# Editing a nanobody against a lactoylglutathione lyase family enzyme

The target is a catechol 2,3-dioxygenase-like lactoylglutathione lyase family enzyme from Actinomycetes.

Target sequence: MQVTGITANLSVPDIGAARDFYVDYLGLSVEAFNMGWVARYQSPDGQAVVQLVTRDATAPQDSVISIHVGDDIDEAYEEAKKRGFEIVHPLTTEAWGLRRFFVRAPDGNLINVTSHKDA

Starting nanobody, numbered sequentially along the chain: QVQLAESGGGLVQAGGSLRLSCAASGRDFTIEFMGWFRQAPGKERDFVAGISLGFGRTYYADSVKGRFTITRDNYKNTLYLQMDSLKPEDTAVYYCKGAYYDPRSSRYSEVWGQGTLVTVSS

Co-folded model of the target and the binder:
């Protein structure tokens, strides 16, 4: 498995109110998207990334990080099963090209493992 | 690029129902999040409902919880908003919005649809 990216998911009560800290103070001034409940902020050079997620009562368990992998997500999923890691949600090909599974690390952290379809 | 096209708006009496559609088209980009926003005359665009497409988790503004339902189509690339028990304050232009990954630029971006008008008469 080759990890190509990691995104930190930070729970905030209100995305708009959080901008003073994350955008103004920390300088993560590029808003790649804002969907209302999740927004992606990046440094101007693109090297630093956070996603701010509102804590909705319908989603009590959020993964702290999302792990991006390339075309080897099927092999990663089979290896996770072979090693006996807890699969919280099985590998699913969703509409819109997203493939993902959720695995719980032995320390209890929920990890979102995702892959995008090739161009 | 990814394009979004809304449909299903119209005039309806209070208490009625409408179903909005949002069709996504374009190259095979990965759309990770989709949602609905609305803009009443003289107001800013407000979040209505959203879905995390990979996990299927849904989110609703308090003003529409229990009345609106966001769903997606089995054939891919179409998002729906079922709006029940409509009230005059639901009158607005409804916009579909998507957040997607573009593998050519290795960047996330967002895209809006053109909007569809919903008018709820008393």
């Amino acid at each position: 498995m080759q990890v190509t990216g990691i995104t930190a998911n930070l729970s905030v009560p209100d995305i708009g109110a959080a901008r003073d800290f994350y955008v103004d103070y920390l300088g993560l001034s590029v808003e790649a998207f804002n969907m209302g409940w999740v927004a992606r902020y990046q440094s101007p050079d693109g090297q630093a990334v956070v996603q701010l997620v509102t804590r909705d009562a319908t989603a009590p368990q959020d993964s702290v990080i999302s792990i991006h992998v390339g075309d080897d997500i099927d092999e990663a999923y089979e290896e996770a099963k072979k090693r006996g890691f807890e699969i919280v949600h099985p590998l699913t090909t969703e509409a819109w090209g997203l493939r993902r599974f959720f695995v719980r690390a032995p320390d209890g952290n929920l990890i979102n493992v995702t892959s995008h379809k090739d161009a | 690029q990814v394009q979004l096209a809304e449909s299903g708006g119209g005039l309806v009496q209070a208490g009625g129902s409408l179903r909005l559609s949002c069709a996504a088209s374009g190259r095979d980009f990965t759309i990770e999040f989709m949602g609905w926003f609305r803009q009443a005359p003289g107001k800013e665009r407000d979040f209505v409902a959203g879905i995390s497409l990979g996990f299927g988790r849904t989110y609703y503004a308090d003003s529409v919880k229990g009345r609106f339902t966001i769903t997606r189509d089995n054939y891919k690339n179409t998002l729906y908003l079922q709006m029940d028990s409509l009230k005059p304050e639901d009158t607005a232009v409804y916009y579909c919005k998507g957040a997607y990954y573009d593998p050519r630029s290795s960047r996330y971006s967002e895209v809006w649809g053109q909007g569809t008008l919903v008018t709820v008469s008393s």

Every structure and outcome here is predicted, and none comes from a binding measurement.

1. With tyrosine in place of the binder's Glu32 and phenylalanine in place of Tyr101, predicted affinity is far lower than for the starting design, our first template. Originally, Glu32 in CDR1 grazes target Leu98 and His116, and Tyr101 in CDR3 rests against that histidine. The candidate has no reliable pose, so contacts cannot explain the loss.

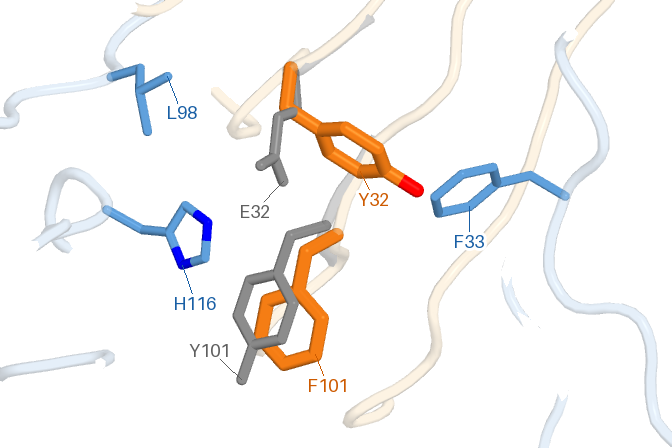
Tyr32 and Phe101 overlaid on the template pose near target Leu98 and His116, with old side chains gray, new ones orange and target residues blue. Here and below, any dashes link polar atoms that lie close in one sampled model; only those that persist from model to model count as bonds in the text.

2. Isoleucine in place of Thr30, with tyrosine in place of Glu32, comes out far behind in the prediction. The template's Thr30 lies against target Gly97, Leu98 and His116. Where the new CDR1 side chains would sit is uncertain, and neither can be blamed alone.

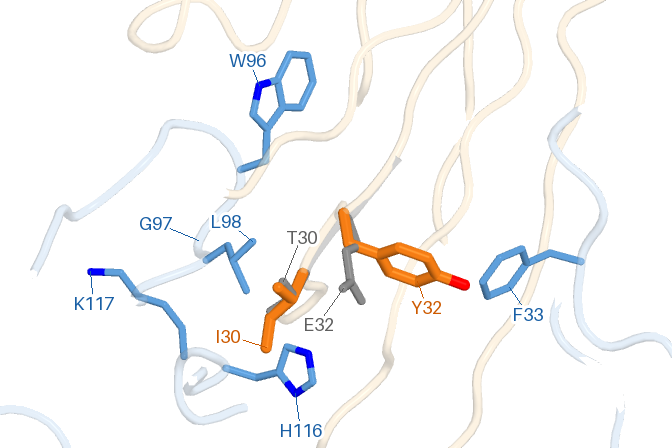
Ile30 and Tyr32 overlaid on the template pose near target Gly97, Leu98 and His116.

3. Arginine in place of Gly98 and phenylalanine in place of Tyr101 make predicted affinity much lower. Gly98 in CDR3 only brushes target Met35. A long, charged side chain may not fit there, though no dependable pose supports that inference.

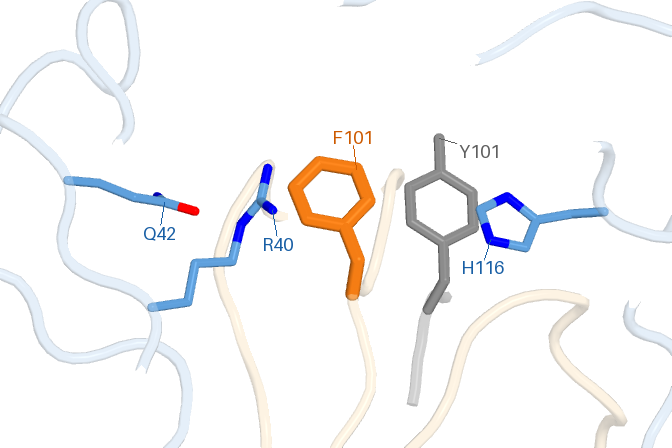
Phe101 overlaid on the template pose near target Arg40, Gln42 and His116.

4. This candidate puts tryptophan in place of Phe29, valine in place of Thr30, leucine in place of Gly54 and arginine in place of Lys97, and its predicted affinity is lower. Leu54 in CDR2 gains packing against target Leu98, Asn112 and Thr114, while Arg97 keeps the lysine's contacts. Elsewhere, binder Phe33, Phe55 and Pro103 each lose some packing, which may outweigh the gain.

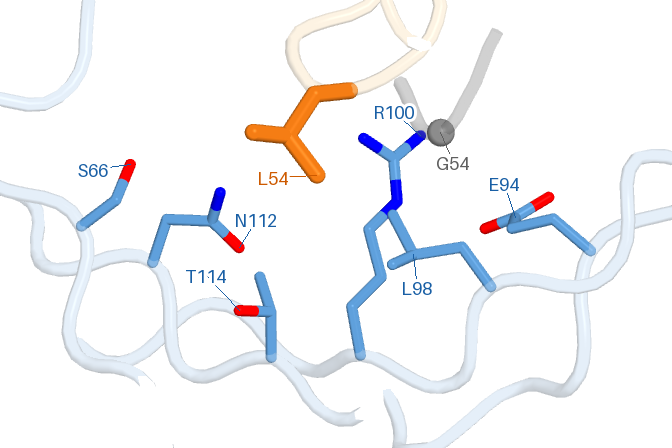
Leucine at binder position 54 among target Leu98, Arg100, Asn112 and Thr114.

5. Asparagine in place of both Gly54 and Lys97, valine in place of Arg57 and arginine in place of Tyr59 come out behind in the prediction. Within CDR2, Arg59 takes over Arg57's salt bridge to target Asp62. In CDR3, the shorter Asn97 loses the hydrogen bond to target Asn34's backbone and scarcely reaches Met35, a plausible cost.

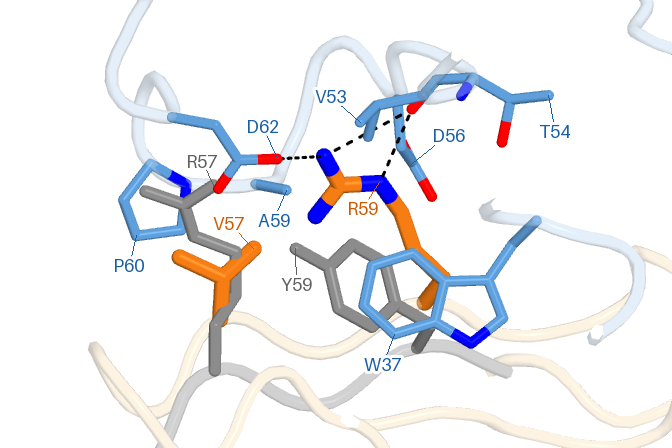
Arg59 and Val57 beside target Trp37, Pro60 and Asp62.

6. With asparagine in place of Phe29, leucine in place of Ile51 and tyrosine in place of both Phe33 and Phe55, predicted affinity is far lower. Both tyrosines keep the old packing, and Tyr33 adds a hydrogen bond to target Gln51. Binder Thr30 slips off target Leu98, but that hardly explains so large a drop.

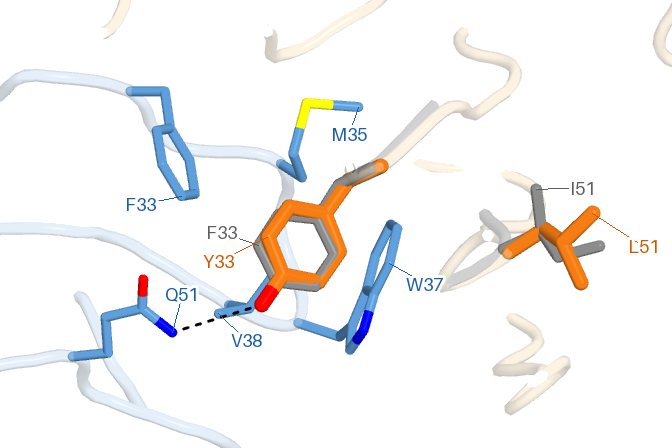
Tyr33 and Leu51 beside target Met35, Trp37 and Gln51.

7. Leucine in place of Phe29, Arg107 and Tyr108, plus phenylalanine in place of Tyr59, comes out behind in the prediction. In CDR3, Leu107 gains contact with target Gln42, while Leu108 holds target Phe33 and Arg40 but loses His116. The smaller side chain may cover this surface less well than tyrosine.

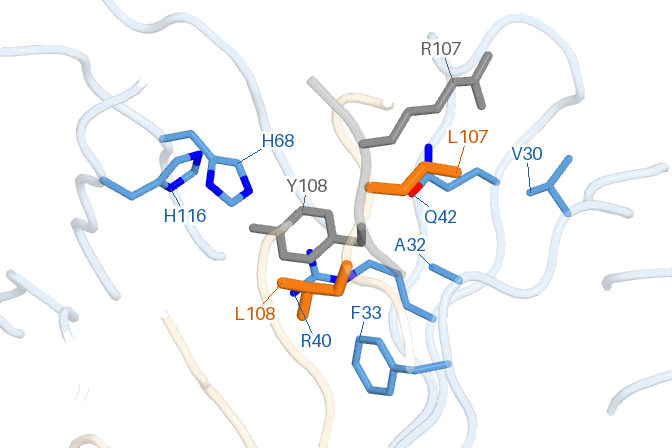
Leu107 and Leu108 near target Phe33, Arg40, Gln42 and His116.

8. Asparagine in place of Thr30 and glutamate in place of Phe55 give a much lower predicted affinity. The template's Phe55 sits against target His89 and Phe102, aromatic neighbors that may suit a ring better than a charge. The candidate cannot be placed confidently enough to check.

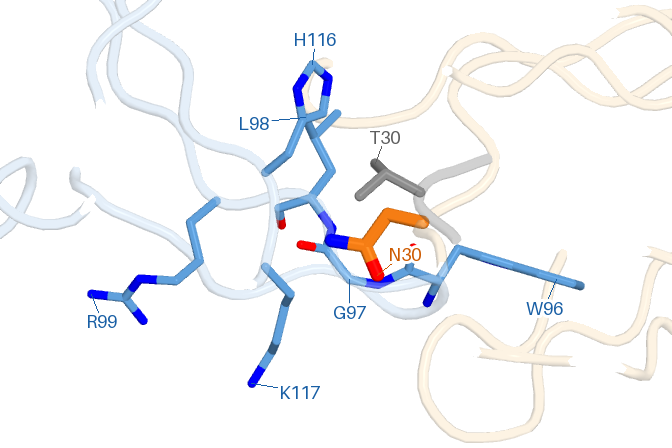
Asn30 overlaid on the template pose near target Gly97, Leu98 and His116.

9. A candidate with tyrosine in place of Asp28 and tryptophan in place of Ser109 comes out behind in the prediction. Both original residues are marginal to the interface, and the added bulk finds little use. Tyr28 only skims target Asp118, Trp109 has no consistent partner, and framework Ala24 loses its contact with target Trp96.

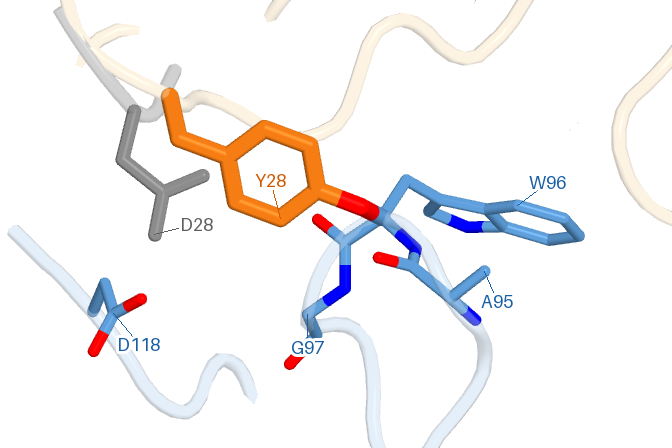
Tyr28 near target Trp96 and Asp118, with the template overlaid on the new pose.

10. Tyrosine in place of Glu32 and glutamate in place of Gly54 come out ahead in the prediction, and this candidate becomes the template. Both positions previously made only glancing contact. Now Tyr32 lies against target Leu98 and hydrogen-bonds to His116, while Glu54 hydrogen-bonds to target Ser66 and Asn112 and, through its backbone, to Arg100 and Asn112. Tyr32 also appeared in two losing candidates, so its value may depend on the accompanying edits.

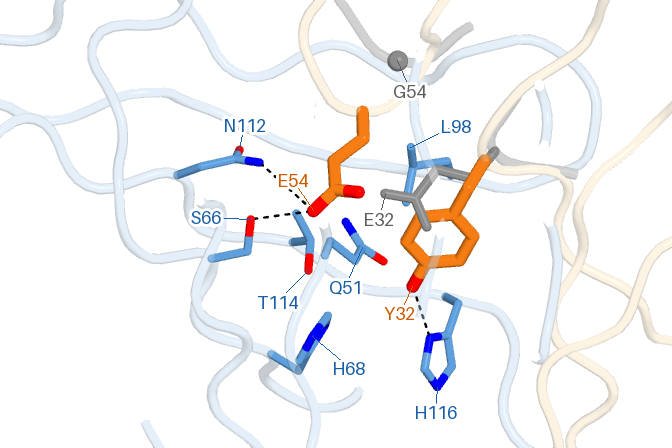
Glu54 and Tyr32 among target Ser66, Leu98, Asn112 and His116.

11. With histidine in place of Phe33 and leucine in place of Pro103, predicted affinity is higher, and both edits carry forward. His33 keeps the old ring's contacts with target Phe33, Met35, Trp37 and Val38, while Leu103 reaches target His116. Binder Glu54 gains a hydrogen bond to target Gln51 and loses one to Asn112. A smaller, more polar ring may suit this spot, but the two edits are not tested apart.

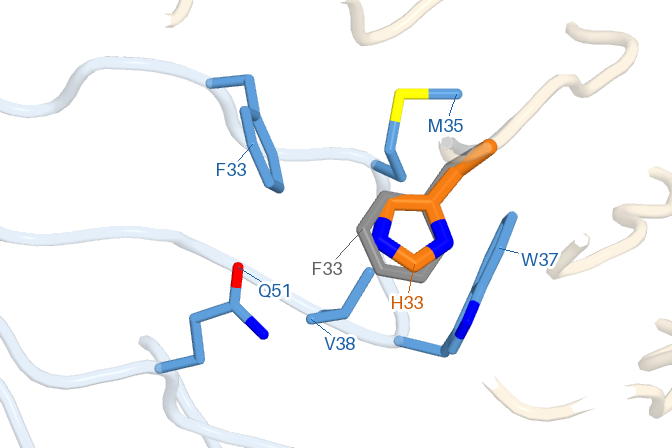
Histidine at binder position 33 beside target Phe33, Met35, Trp37, Val38 and Gln51.

12. Glutamine in place of Met34 and phenylalanine in place of Tyr101 lower the predicted affinity. Phe101 still meets target His116, but Gln34 gives up methionine's packing against target Trp96, as do binder Ala24 and Phe29. Uncovering that large ring may cost more than binder Tyr59 gains from a new hydrogen bond to target Ala57's backbone.

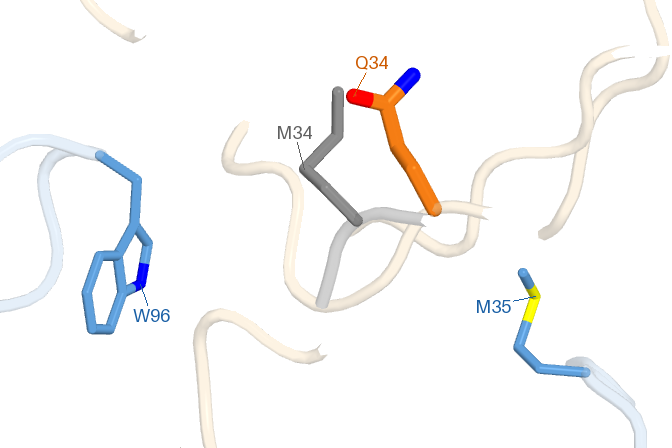
Glutamine at binder position 34 with target Met35 and Trp96.

13. Phenylalanine in place of Tyr101 and threonine in place of Ser105 come out about level in the prediction, so the template stays. Either ring at 101 rests on target His116, suggesting that the hydroxyl is dispensable. Position 105 has no lasting target contact before or after.

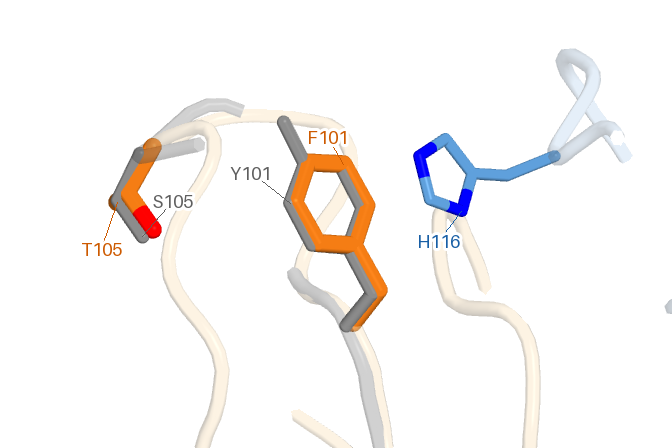
Phe101 and Thr105 with target His116.

14. Isoleucine in place of Thr30, glutamine in place of Met34, phenylalanine in place of Tyr101 and glycine in place of Ser109 come out ahead in the prediction, and all enter the template. Ile30 keeps target His116 and trades Leu98 for Trp96 and Ala119, and binder Tyr32 also reaches Trp96. This may replace the packing lost around Met34. Relative to candidate 12, the difference lies in Ile30 and Gly109, and although the glycine hardly meets the target, it could matter through loop flexibility.

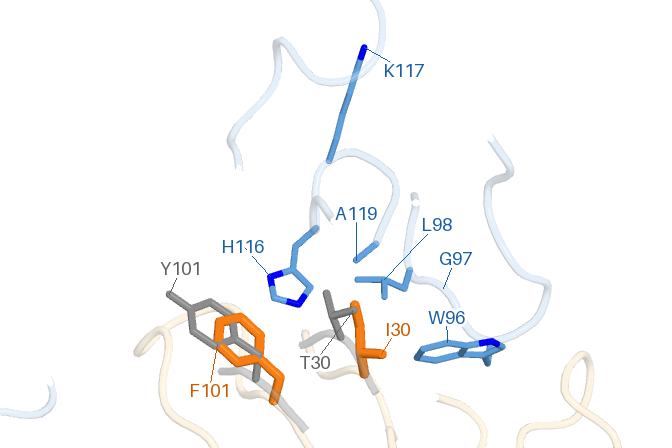
Ile30 and Phe101 near target Trp96, His116 and Ala119.

15. With asparagine in place of Ser52 and tyrosine in place of Phe55, predicted affinity is far lower. The ring at 55 leaves target Asn9, Val38 and Val53 for Asp62, Ser63 and Phe102, and binder Glu54 loses its bond to target Gln51. An added hydroxyl may be unwelcome in this part of CDR2, though Asn52 could contribute too.

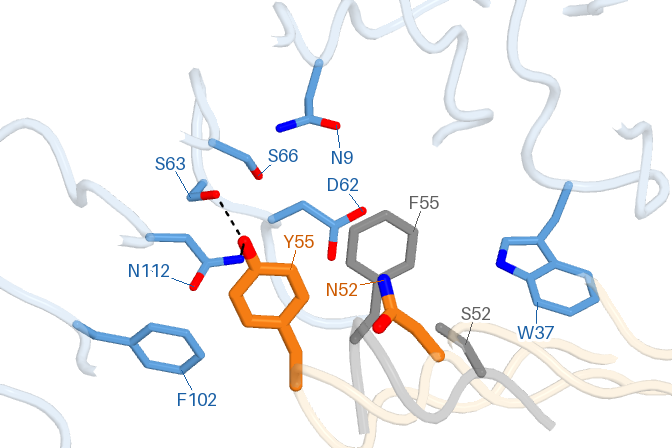
Tyr55 and Asn52 near target Trp37, Asp62, Ser63 and Phe102.

16. Alanine in place of Glu54 and phenylalanine in place of Tyr108 leave this candidate far behind in the prediction. Alanine keeps the backbone bond to target Arg100 but cannot make the side-chain bond to Gln51. Phe108 adds contacts with target Lys117 and Ala119, yet binder Ile30 and Tyr32 lose some of their former packing. Either edit could be responsible.

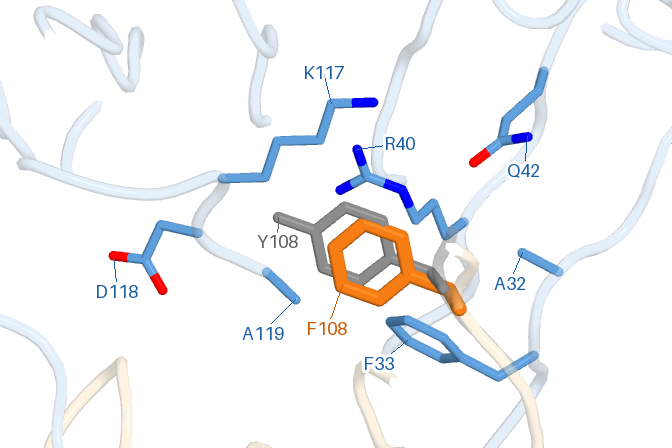
Phenylalanine at binder position 108 near target Phe33, Arg40, Lys117 and Ala119.

17. Methionine in place of Gln34, paired with phenylalanine in place of Tyr108, makes predicted affinity much lower. Contacts at both positions are unchanged, and methionine does not regain target Trp96. Binder Arg57 and Tyr59, however, lose their hydrogen bonds to target Ala57's backbone, which suggests an indirect effect on how CDR2 sits.

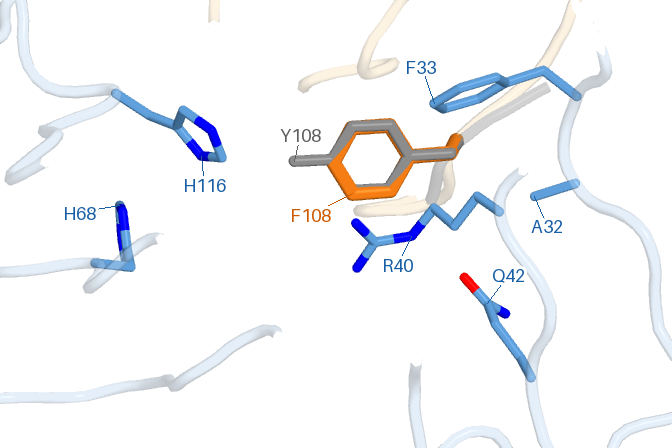
Phenylalanine at binder position 108 near target Phe33, Arg40 and His116.

18. Isoleucine in place of both Leu53 and Tyr108, serine in place of Phe101 and asparagine in place of Glu110 come out far behind in the prediction. The replaced residues engage target Trp96, Phe33, Arg40, His116 and Asn34. Disturbing so much at once probably removes too much support, but there is no trustworthy pose to inspect.

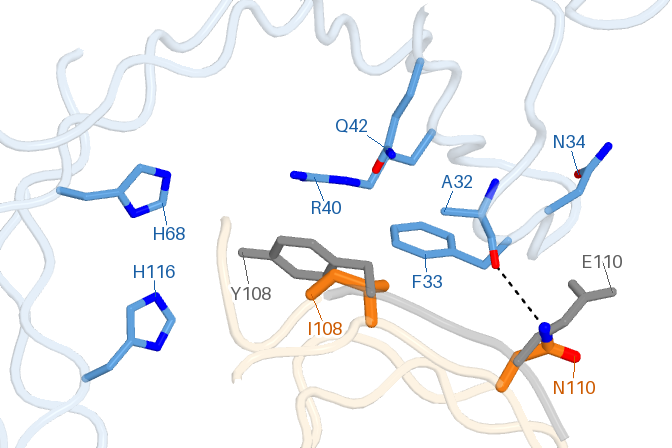
Ile108 and Asn110 near target Phe33, Asn34 and Arg40.

The best design overall is candidate 14, far ahead of the start in the prediction and with a confidently modelled interface. It carries Ile30, Tyr32, His33, Gln34, Glu54, Phe101, Leu103 and Gly109.

Final sequence: QVQLAESGGGLVQAGGSLRLSCAASGRDFIIYHQGWFRQAPGKERDFVAGISLEFGRTYYADSVKGRFTITRDNYKNTLYLQMDSLKPEDTAVYYCKGAYFDLRSSRYGEVWGQGTLVTVSS

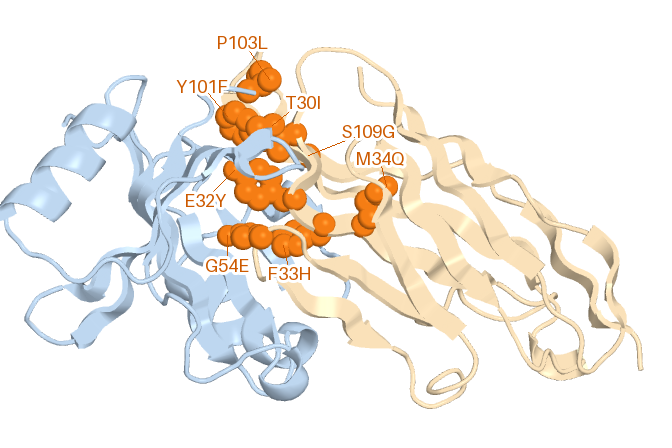
The final complex, with the target pale blue, the binder pale orange and side chains that differ from the start as orange spheres.

The predictions favor a binder that covers two largely nonpolar patches. Target Trp96, Leu98 and His116 take aliphatic side chains at binder positions 30, 53 and 103 and aromatic rings at 32 and 101. Target Phe33, Met35 and Trp37 are covered by binder His33, Tyr59, Ala99 and Tyr108, along with framework Phe37 and Phe47.

Around that packing, the predictions favor polar side chains long enough to reach their partners. Binder Glu54 bonds to target Gln51, binder Arg57 pairs with target Asp62, and binder Lys97 and Glu110 hold the backbone of target Asn34. Gln34 on the binder comes out ahead only alongside Ile30 and Gly109.

The predictions argue against adding bulk at marginal binder positions 28, 98 and 109, making Phe55 more polar, or replacing Lys97 or Tyr108. Each of these edits comes with others, so the evidence applies more firmly to the combinations than to any single residue.